# Reading a minibinder's interface with ribosome-binding factor A

The surface this binder covers is mostly one face of a helix at the end of the target chain, where a stripe of leucines and isoleucines runs between charged side chains. A neighbouring strand and a helix near the target's N terminus complete the site. The target is ribosome-binding factor A from the endosymbiont GvMRE of Glomus versiforme.

Target sequence: MLVKTNFHHARLESLYTREIALIFQKLIQQKELPLFSISYCSLSTKAENLKVYLVFTNEKDQKYLNFISKNYLPVVKKHLAKSKKFARLPKIILLLDQELKKISDLEKIIQKIQ

Starting binder, 83 residues: SEEEDAEEDAGLTGQEKPHRRYLRRRANRILRALRPLVDQAKASGSQAELDLMRQVLALALDAFAGLRRQRQMAAQLMAYLNQ

Structure prediction before any mutation:
Amino acid sequence: MLVKTNFHHARLESLYTREIALIFQKLIQQKELPLFSISYCSLSTKAENLKVYLVFTNEKDQKYLNFISKNYLPVVKKHLAKSKKFARLPKIILLLDQELKKISDLEKIIQKIQ
Amino acid sequence: SEEEDAEEDAGLTGQEKPHRRYLRRRANRILRALRPLVDQAKASGSQAELDLMRQVLALALDAFAGLRRQRQMAAQLMAYLNQ
Repeated sequence: MLVKTNFHHARLESLYTREIALIFQKLIQQKELPLFSISYCSLSTKAENLKVYLVFTNEKDQKYLNFISKNYLPVVKKHLAKSKKFARLPKIILLLDQELKKISDLEKIIQKIQ
Repeated sequence: SEEEDAEEDAGLTGQEKPHRRYLRRRANRILRALRPLVDQAKASGSQAELDLMRQVLALALDAFAGLRRQRQMAAQLMAYLNQ
């Protein structure tokens, strides 16, 4: 039944992604947070940790991410709990997404090898 | 498959989905370019070429951290390289 287990993990990951995106969208609409988006989320195998990768439109750094984590992550957790869609919430970790840069750097390396 | 890619993005909204699709297209292009290079390194028997390809594939695994299927494909290439 590995397919059933994979379905549950992937669906749960997508559900967290959607619900957290909606919560952030509301906070942005209320002007409590500046414009940003979720790039992707990664739910650990045992669903104990959820990494949320963020993309900012301007040059925000780790200090700003730490500010959001300290001041708004409790708000996110509160809304997730109120939704009653999740039996147990994981530890939620906010991170800066660097996917585009890493892919671009890798493309350059491959061009030089070819 | 493309269905797995779509399921991975099911929770995203707005500009996130087009952006994710764009990243996947670039990652898939990278994977297509890496396969013949891995084949060439294996055929050469050169430890230097094998080590270079291991380093490149490690970078691909890191770069594809948010692209589950593409990361799996890179891992498969790494396993093949090491056979």

Every structure and binding effect described here is computed, not measured.

At the start, the binder's second helix lays Leu23, Ile30, Leu34 and Leu37 along the stripe, from target Leu100 to Ile113. Its third helix adds Leu52, Ala63 and Phe64. Each variant below changes the binder, starting from the best design so far.

## Methionine in place of Leu59

Predicted binding is essentially unchanged. On the third helix, leucine only grazes target Leu106 and Ile109, whereas methionine rests against both. Binder Ala63 meanwhile loses contact with target Ile103, which may cancel the gain. Leucine stays.

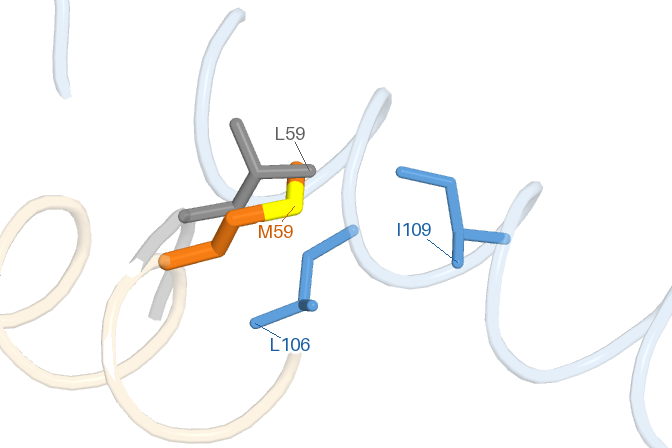
Methionine (orange, new) replaces Leu59 (gray, old) beside target Leu106 and Ile109 (blue). Dashes in these pictures mark polar contacts in a single prediction; only those that persist from model to model count as bonds in the text.

## Methionine in place of Leu37

This variant ranks about the same and is not kept. Either side chain reaches from the second helix to target Ile113, so the more flexible methionine appears to do the job leucine already does.

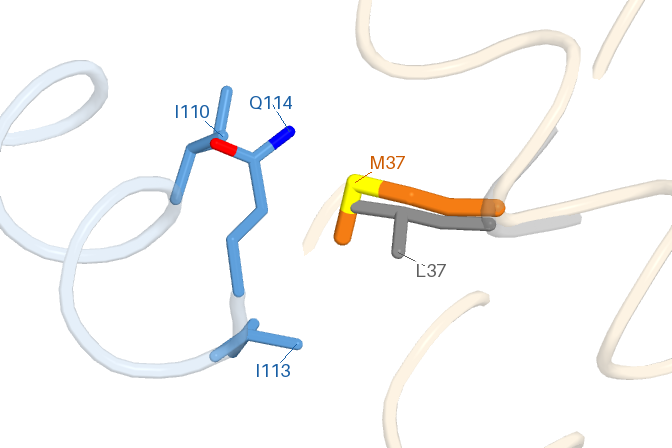
Methionine replaces Leu37 near target Ile110, Ile113 and Gln114.

## Lysine in place of Arg32

Lysine makes no real difference to predicted binding. It preserves the positive charge at a second-helix position where neither residue consistently meets the target. Binder Ala63 loses its contact with target Ile103 at no evident cost, and arginine remains.

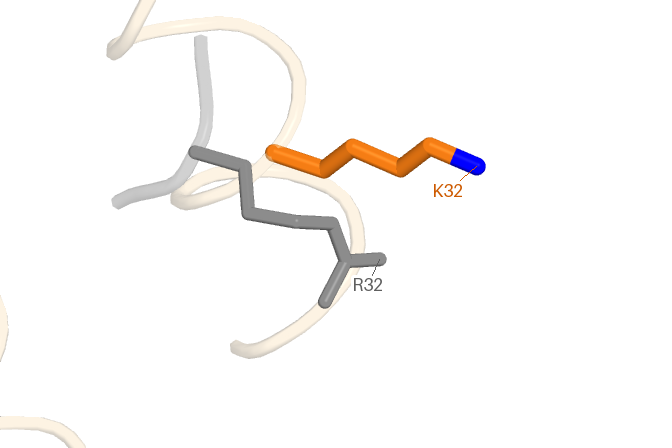
Lysine replaces Arg32, with no target residue close enough to show.

## Serine in place of Gly66

Predicted binding is improved, and serine is carried forward. Glycine, in the loop after the third helix, makes a backbone hydrogen bond to target Glu99. Serine, which brings a hydroxyl suited to a carboxylate, also bonds to that residue.

The binder shifts as well. Its Gln15 gains hydrogen bonds to target Glu13, Thr17 and the backbone of Cys41. In exchange, binder Glu16 leaves target Ser37, and two salt bridges go: Arg20 to target Glu99 and Arg68 to target Glu13. The benefit may come from this new seating or from a less flexible loop.

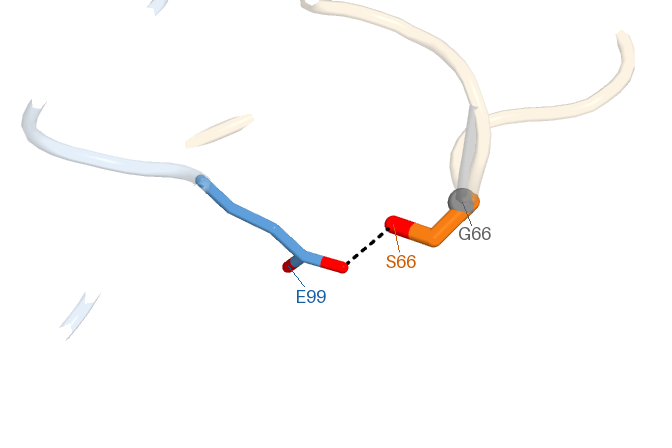
Serine replaces Gly66 beside target Glu99, with the old binder overlaid on the new pose.

## Methionine in place of Leu37, with Ser66 present

On the updated design, methionine again leaves predicted binding about where it was. Both residues still lie against target Ile113, so the shifted pose seems to offer it nothing extra. Leucine is retained.

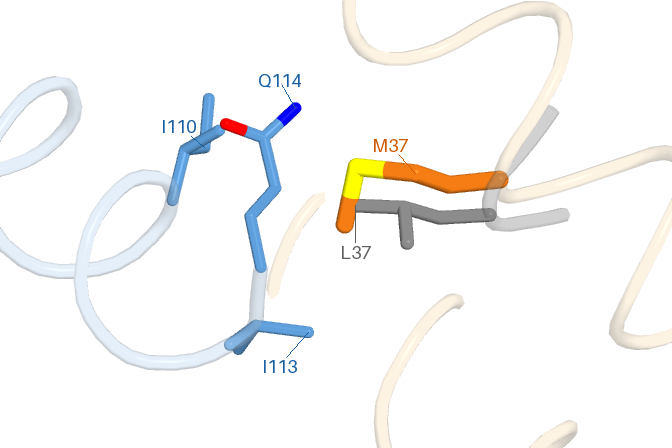
Methionine stands in for Leu37 alongside target Ile110, Ile113 and Gln114.

## Leucine in place of Ile30

This variant is expected to be a weaker binder and is dropped. Isoleucine sits midway along the stripe against target Leu106, Glu107 and Ile110. Leucine keeps the first two but trades Ile110 for Ile103. The pose moves, and binder Gln15 loses its hydrogen bonds while Ser66 adds a backbone bond to target Glu99. Since the two side chains are isomers, the position of the branch probably matters to the fit.

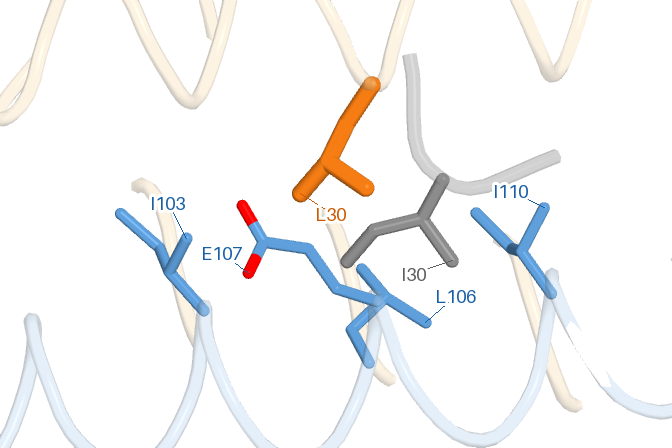
Leucine replaces Ile30 among target Ile103, Leu106, Glu107 and Ile110.

## Tryptophan in place of Phe64

Predicted binding is sharply reduced, so phenylalanine stays. Both rings reach from the third helix to target Ile103, but with tryptophan the binder repositions. Its Ala65 and Ser66 form backbone bonds to target Glu99, Ser66 meets target Tyr40, and binder Gln15 loses its hydrogen bonds. A plausible reading is that the larger indole cannot fit without disturbing the wider interface.

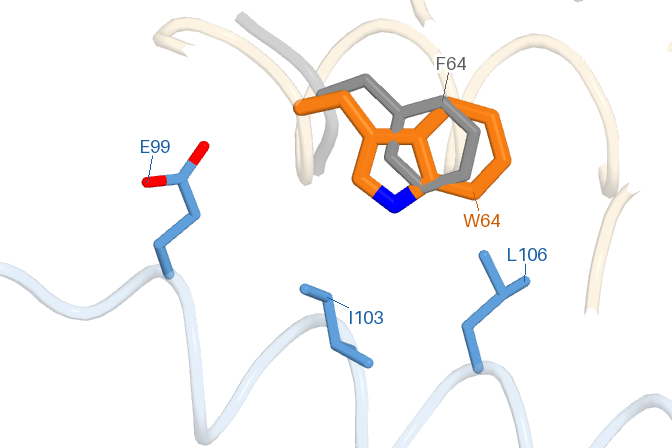
Tryptophan replaces Phe64 near target Glu99, Ile103 and Leu106, with the old binder overlaid on the new pose.

## Glutamate in place of Gln15

The variant ranks level with the best design so far and is not adopted. Glutamate, early in the second helix, gives up glutamine's bonds to target Glu13, Thr17 and Cys41 and finds no lasting partner. Either those bonds are worth little, or a new salt bridge from binder Asp5 to target Lys51 compensates.

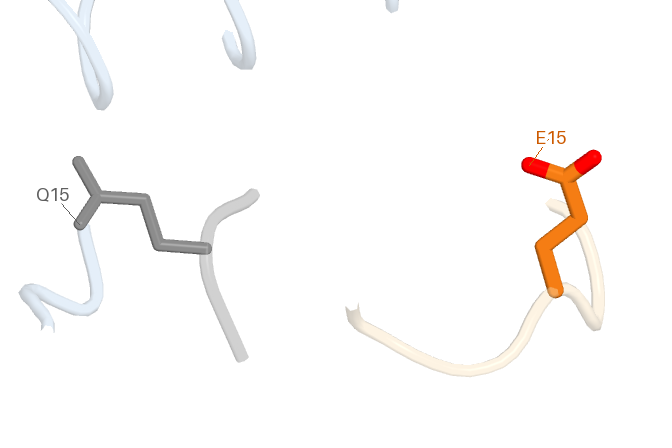
Glutamate replaces Gln15, with the old binder overlaid on the new pose and no target residue near enough to draw.

## Asparagine in place of Glu16 and arginine in place of Leu23

Together these second-helix replacements rank worse, and neither is kept. Position 16 stays marginal, brushing target Thr17 and Ser39 instead of Tyr40 and Ser42. Arginine preserves leucine's contacts with target Leu100 and Ile103 and turns the Glu99 contact into a salt bridge. Binder Tyr22 gains target Leu100, while binder Gln15 loses its hydrogen bonds. Placing a charge on the hydrophobic stripe may be costly, but the two effects cannot be separated.

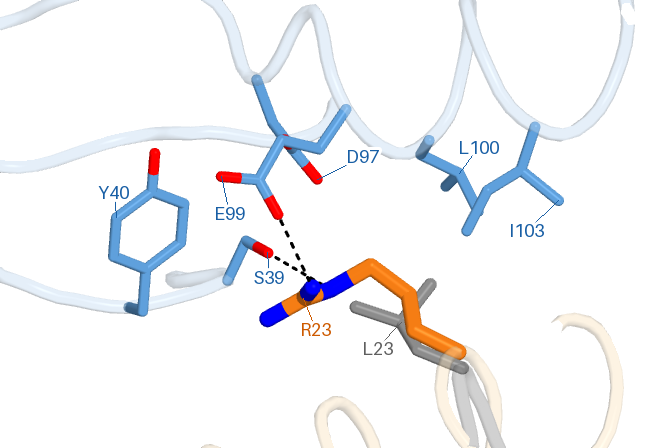
Arginine replaces Leu23 near target Glu99, Leu100 and Ile103, with the old binder overlaid on the new pose.

## Arginine in place of Pro18 and alanine in place of Arg21

This pair is expected to give a stronger binder, and both are carried forward. The contacts do not explain it: neither position steadily touches the target before or after, and binder Gln15 loses its backbone bond to target Glu13. Proline lacks the backbone NH used in helical hydrogen bonding, and alanine favors helices, so a steadier second helix is one possibility. Neither replacement can be credited alone.

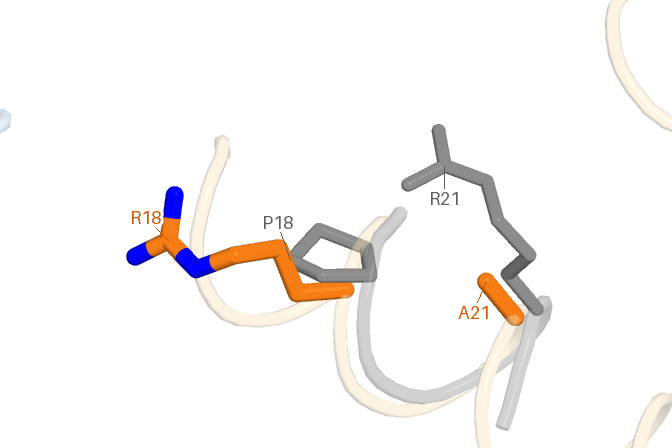
Arginine replaces Pro18 and alanine replaces Arg21, with no target residue close enough to show.

## Arginine in place of Ala60

The ranking hardly moves, and alanine stays. Alanine, on the third helix, skims target Leu106, while arginine holds no steady contact and presumably turns toward solvent. Binder Phe64 picks up target Leu106 without evident benefit.

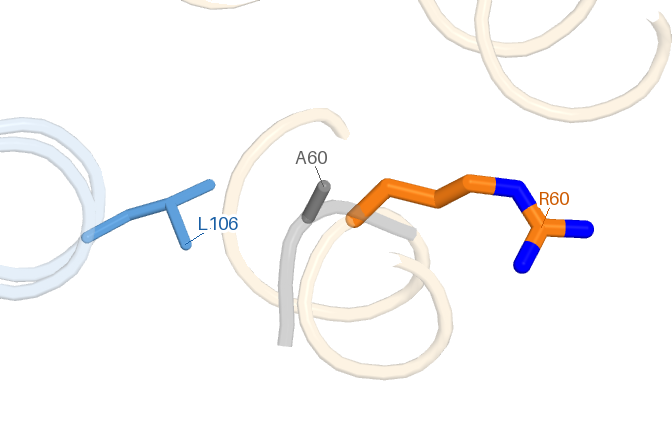
Arginine replaces Ala60 near target Leu106.

## Glutamate in place of Leu37

Predicted binding is about the same, so leucine remains. It touches target Ile113 and Gln114, whereas glutamate keeps only Ile113. Binder Phe64 also gains target Leu106. At this edge of the site, glutamate may be able to pack its methylenes while leaving its charge in water.

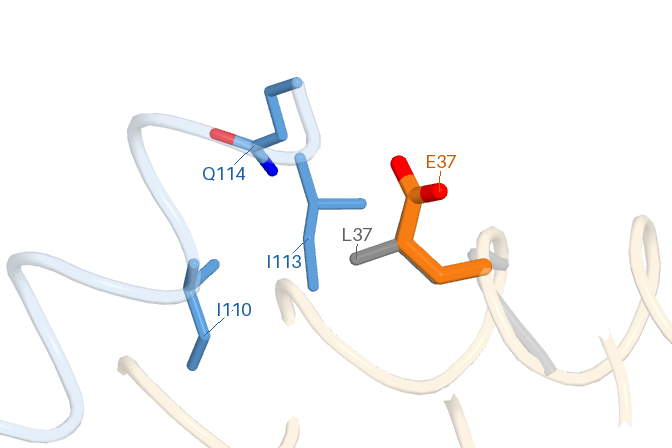
Glutamate replaces Leu37 beside target Ile110, Ile113 and Gln114.

## Glycine in place of Gln15

The glycine variant ranks better and becomes the best design so far. Glutamine lies against target Glu13, Tyr40 and Cys41, bonding to Thr17 and the Cys41 backbone. Glycine exchanges all this for a backbone hydrogen bond to target Glu13, and binder Thr13 settles against target His9. Removing the side chain may let the backbone approach more closely, which would explain why glutamate gives no such gain.

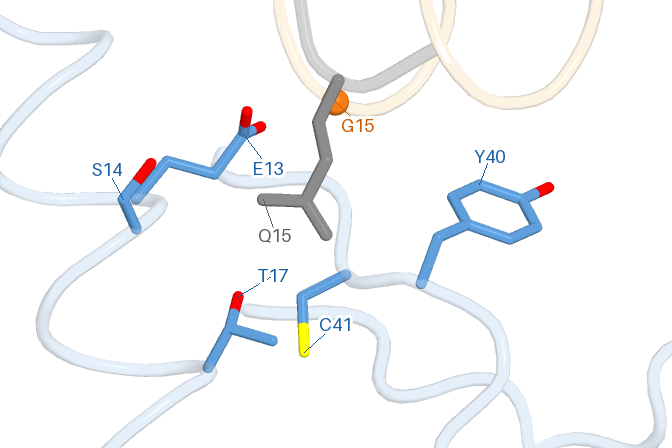
Glycine replaces Gln15 near target Glu13, Thr17, Tyr40 and Cys41.

## Isoleucine in place of Leu59

Isoleucine leaves predicted binding effectively unchanged and is not kept. It packs against target Leu106, which leucine only brushes, and binder Phe64 reaches the same residue. Binder Arg26, however, stops packing against target Ile103. As with methionine here, contacts seem to be redistributed for no net gain.

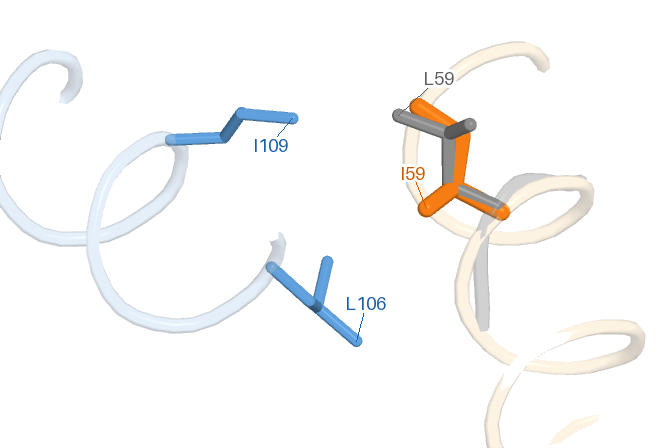
Isoleucine replaces Leu59 next to target Leu106 and Ile109.

## Glutamine in place of Ala63

This variant ranks much the same, and alanine is retained. Alanine touches target Lys102 and Ile103, while glutamine touches only Lys102. Binder Asp62 loses its packing and salt bridge with that lysine, perhaps offset by binder Leu59 and Phe64 closing on target Leu106.

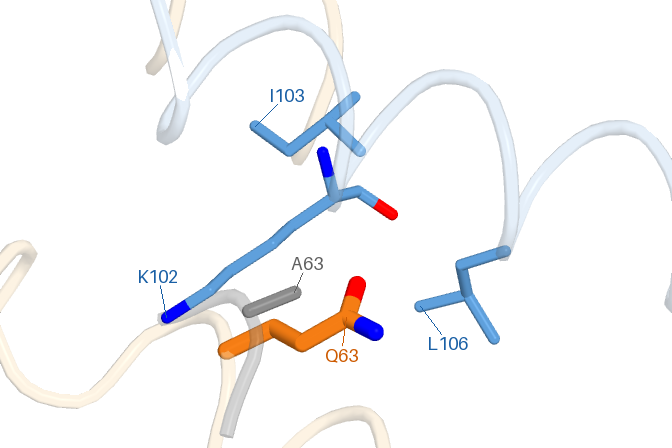
Glutamine replaces Ala63 near target Lys102, Ile103 and Leu106.

## Valine in place of Ala33

No real change in binding is predicted, so alanine stays. From the second helix it lightly touches target Ile110 and Gln114. The larger valine rests on target Gln114, but binder Leu37 loses that contact, suggesting that one neighbour simply takes over from another.

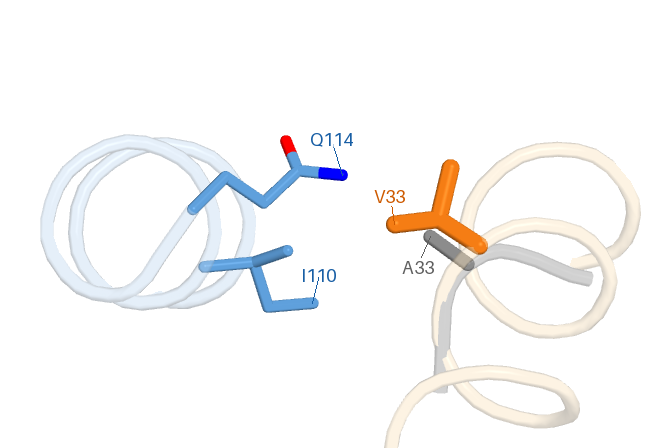
Valine replaces Ala33 beside target Ile110 and Gln114.

## Aspartate in place of Glu49

The shorter acid ranks about equally and is not adopted. Neither residue has a lasting target contact from this spot on the third helix, and the charge is conserved, so the interface probably feels little difference.

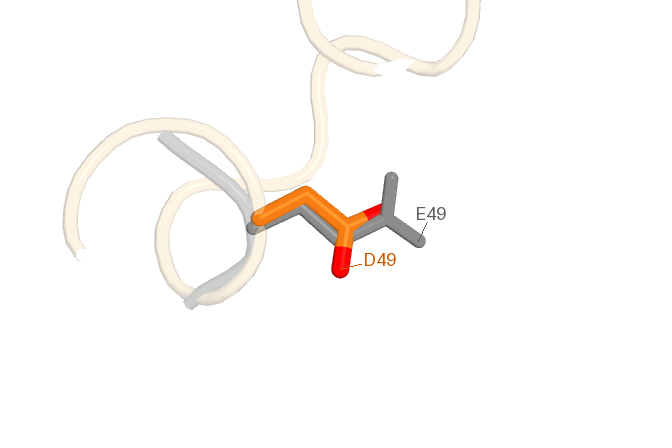
Aspartate replaces Glu49, with no target residue near enough to draw.

## Tyrosine in place of Leu52

Expected binding holds roughly steady, and leucine stays. Both residues cover target Ile113 from the third helix. Binder Phe64 gains target Leu106, while binder Leu37 loses target Gln114. This end of the stripe appears to have room for a ring without rewarding it.

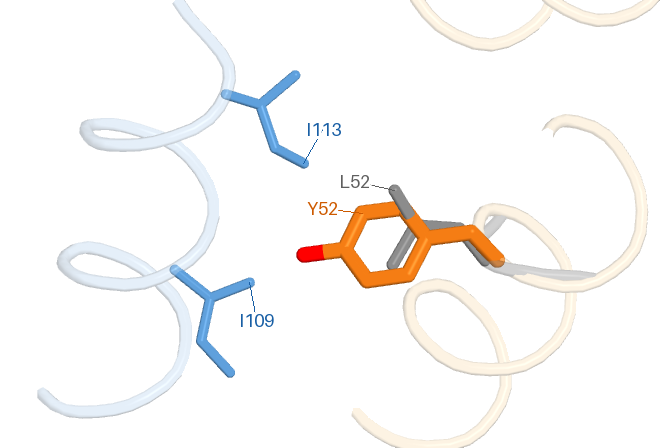
Tyrosine replaces Leu52 near target Ile109 and Ile113.

## Methionine in place of Glu16 and arginine in place of His19

This variant is expected to be a much weaker binder and is discarded. Both positions lie early in the second helix. Glu16 contacts target Tyr40 and Ser42 and hydrogen-bonds to the serine, whereas methionine keeps only Tyr40. His19 lies against target Tyr40 and Leu100 and bonds to Asp97. Arginine keeps Tyr40 and loses Leu100, forming salt bridges with target Asp97 and Glu99.

Nearby, binder Thr13 and Gly15 lose their bonds to target Glu13, and Thr13 leaves target His9. The new salt bridges apparently cannot make up for a disrupted polar network, though either replacement could be responsible.

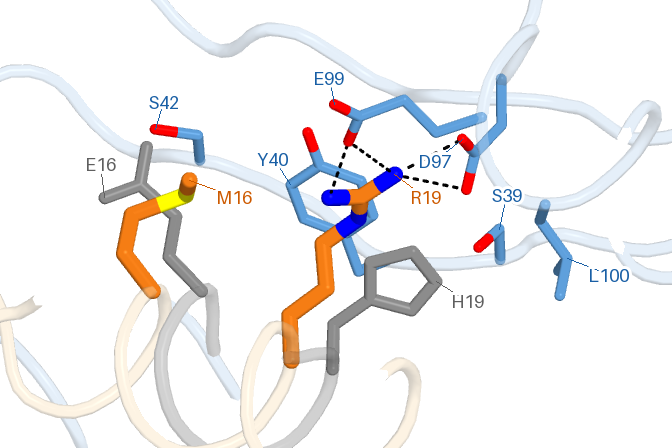
Methionine replaces Glu16 and arginine replaces His19 near target Tyr40, Ser42, Asp97, Glu99 and Leu100.

## The resulting design and what the target wants

The best design overall has glycine in place of Gln15, arginine in place of Pro18, alanine in place of Arg21 and serine in place of Gly66. It ranks far better than the start, and its interface is predicted with confidence.

Final sequence: SEEEDAEEDAGLTGGEKRHRAYLRRRANRILRALRPLVDQAKASGSQAELDLMRQVLALALDAFASLRRQRQMAAQLMAYLNQ

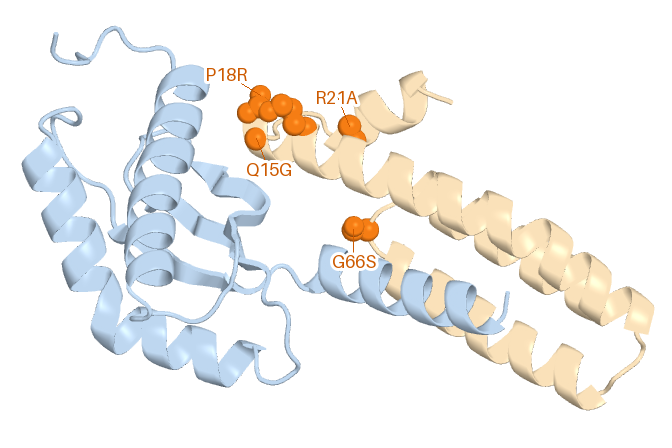
The final complex shows the target in pale blue and the binder in pale orange, with changed side chains as orange spheres.

The predictions favor a hydrophobic face, formed by binder Leu23, Ile30, Leu34 and Phe64, over target Leu100, Ile103, Leu106 and Ile110. Complementary charges flank it, with binder Arg26 meeting target Glu107 and binder Asp62 meeting target Lys102, although the latter pairing can be lost without a net penalty. Binder positions 37, 52 and 59 tolerate the replacements tried but gain nothing from them.

At the polar end, the favored design has Glu16 bonding to target Ser42, His19 bonding to target Asp97, and Thr13 and a minimal Gly15 holding target Glu13. The predictions also prefer serine to glycine at binder position 66, facing target Glu99, and the helix-friendly pair Arg18 and Ala21 away from the contact surface.

They argue against leucine at binder position 30, tryptophan at 64, and the pairs Asn16 with Arg23 and Met16 with Arg19. Both pairs add salt bridges and still rank worse, so judge any new contact by what the rest of the interface gives up for it.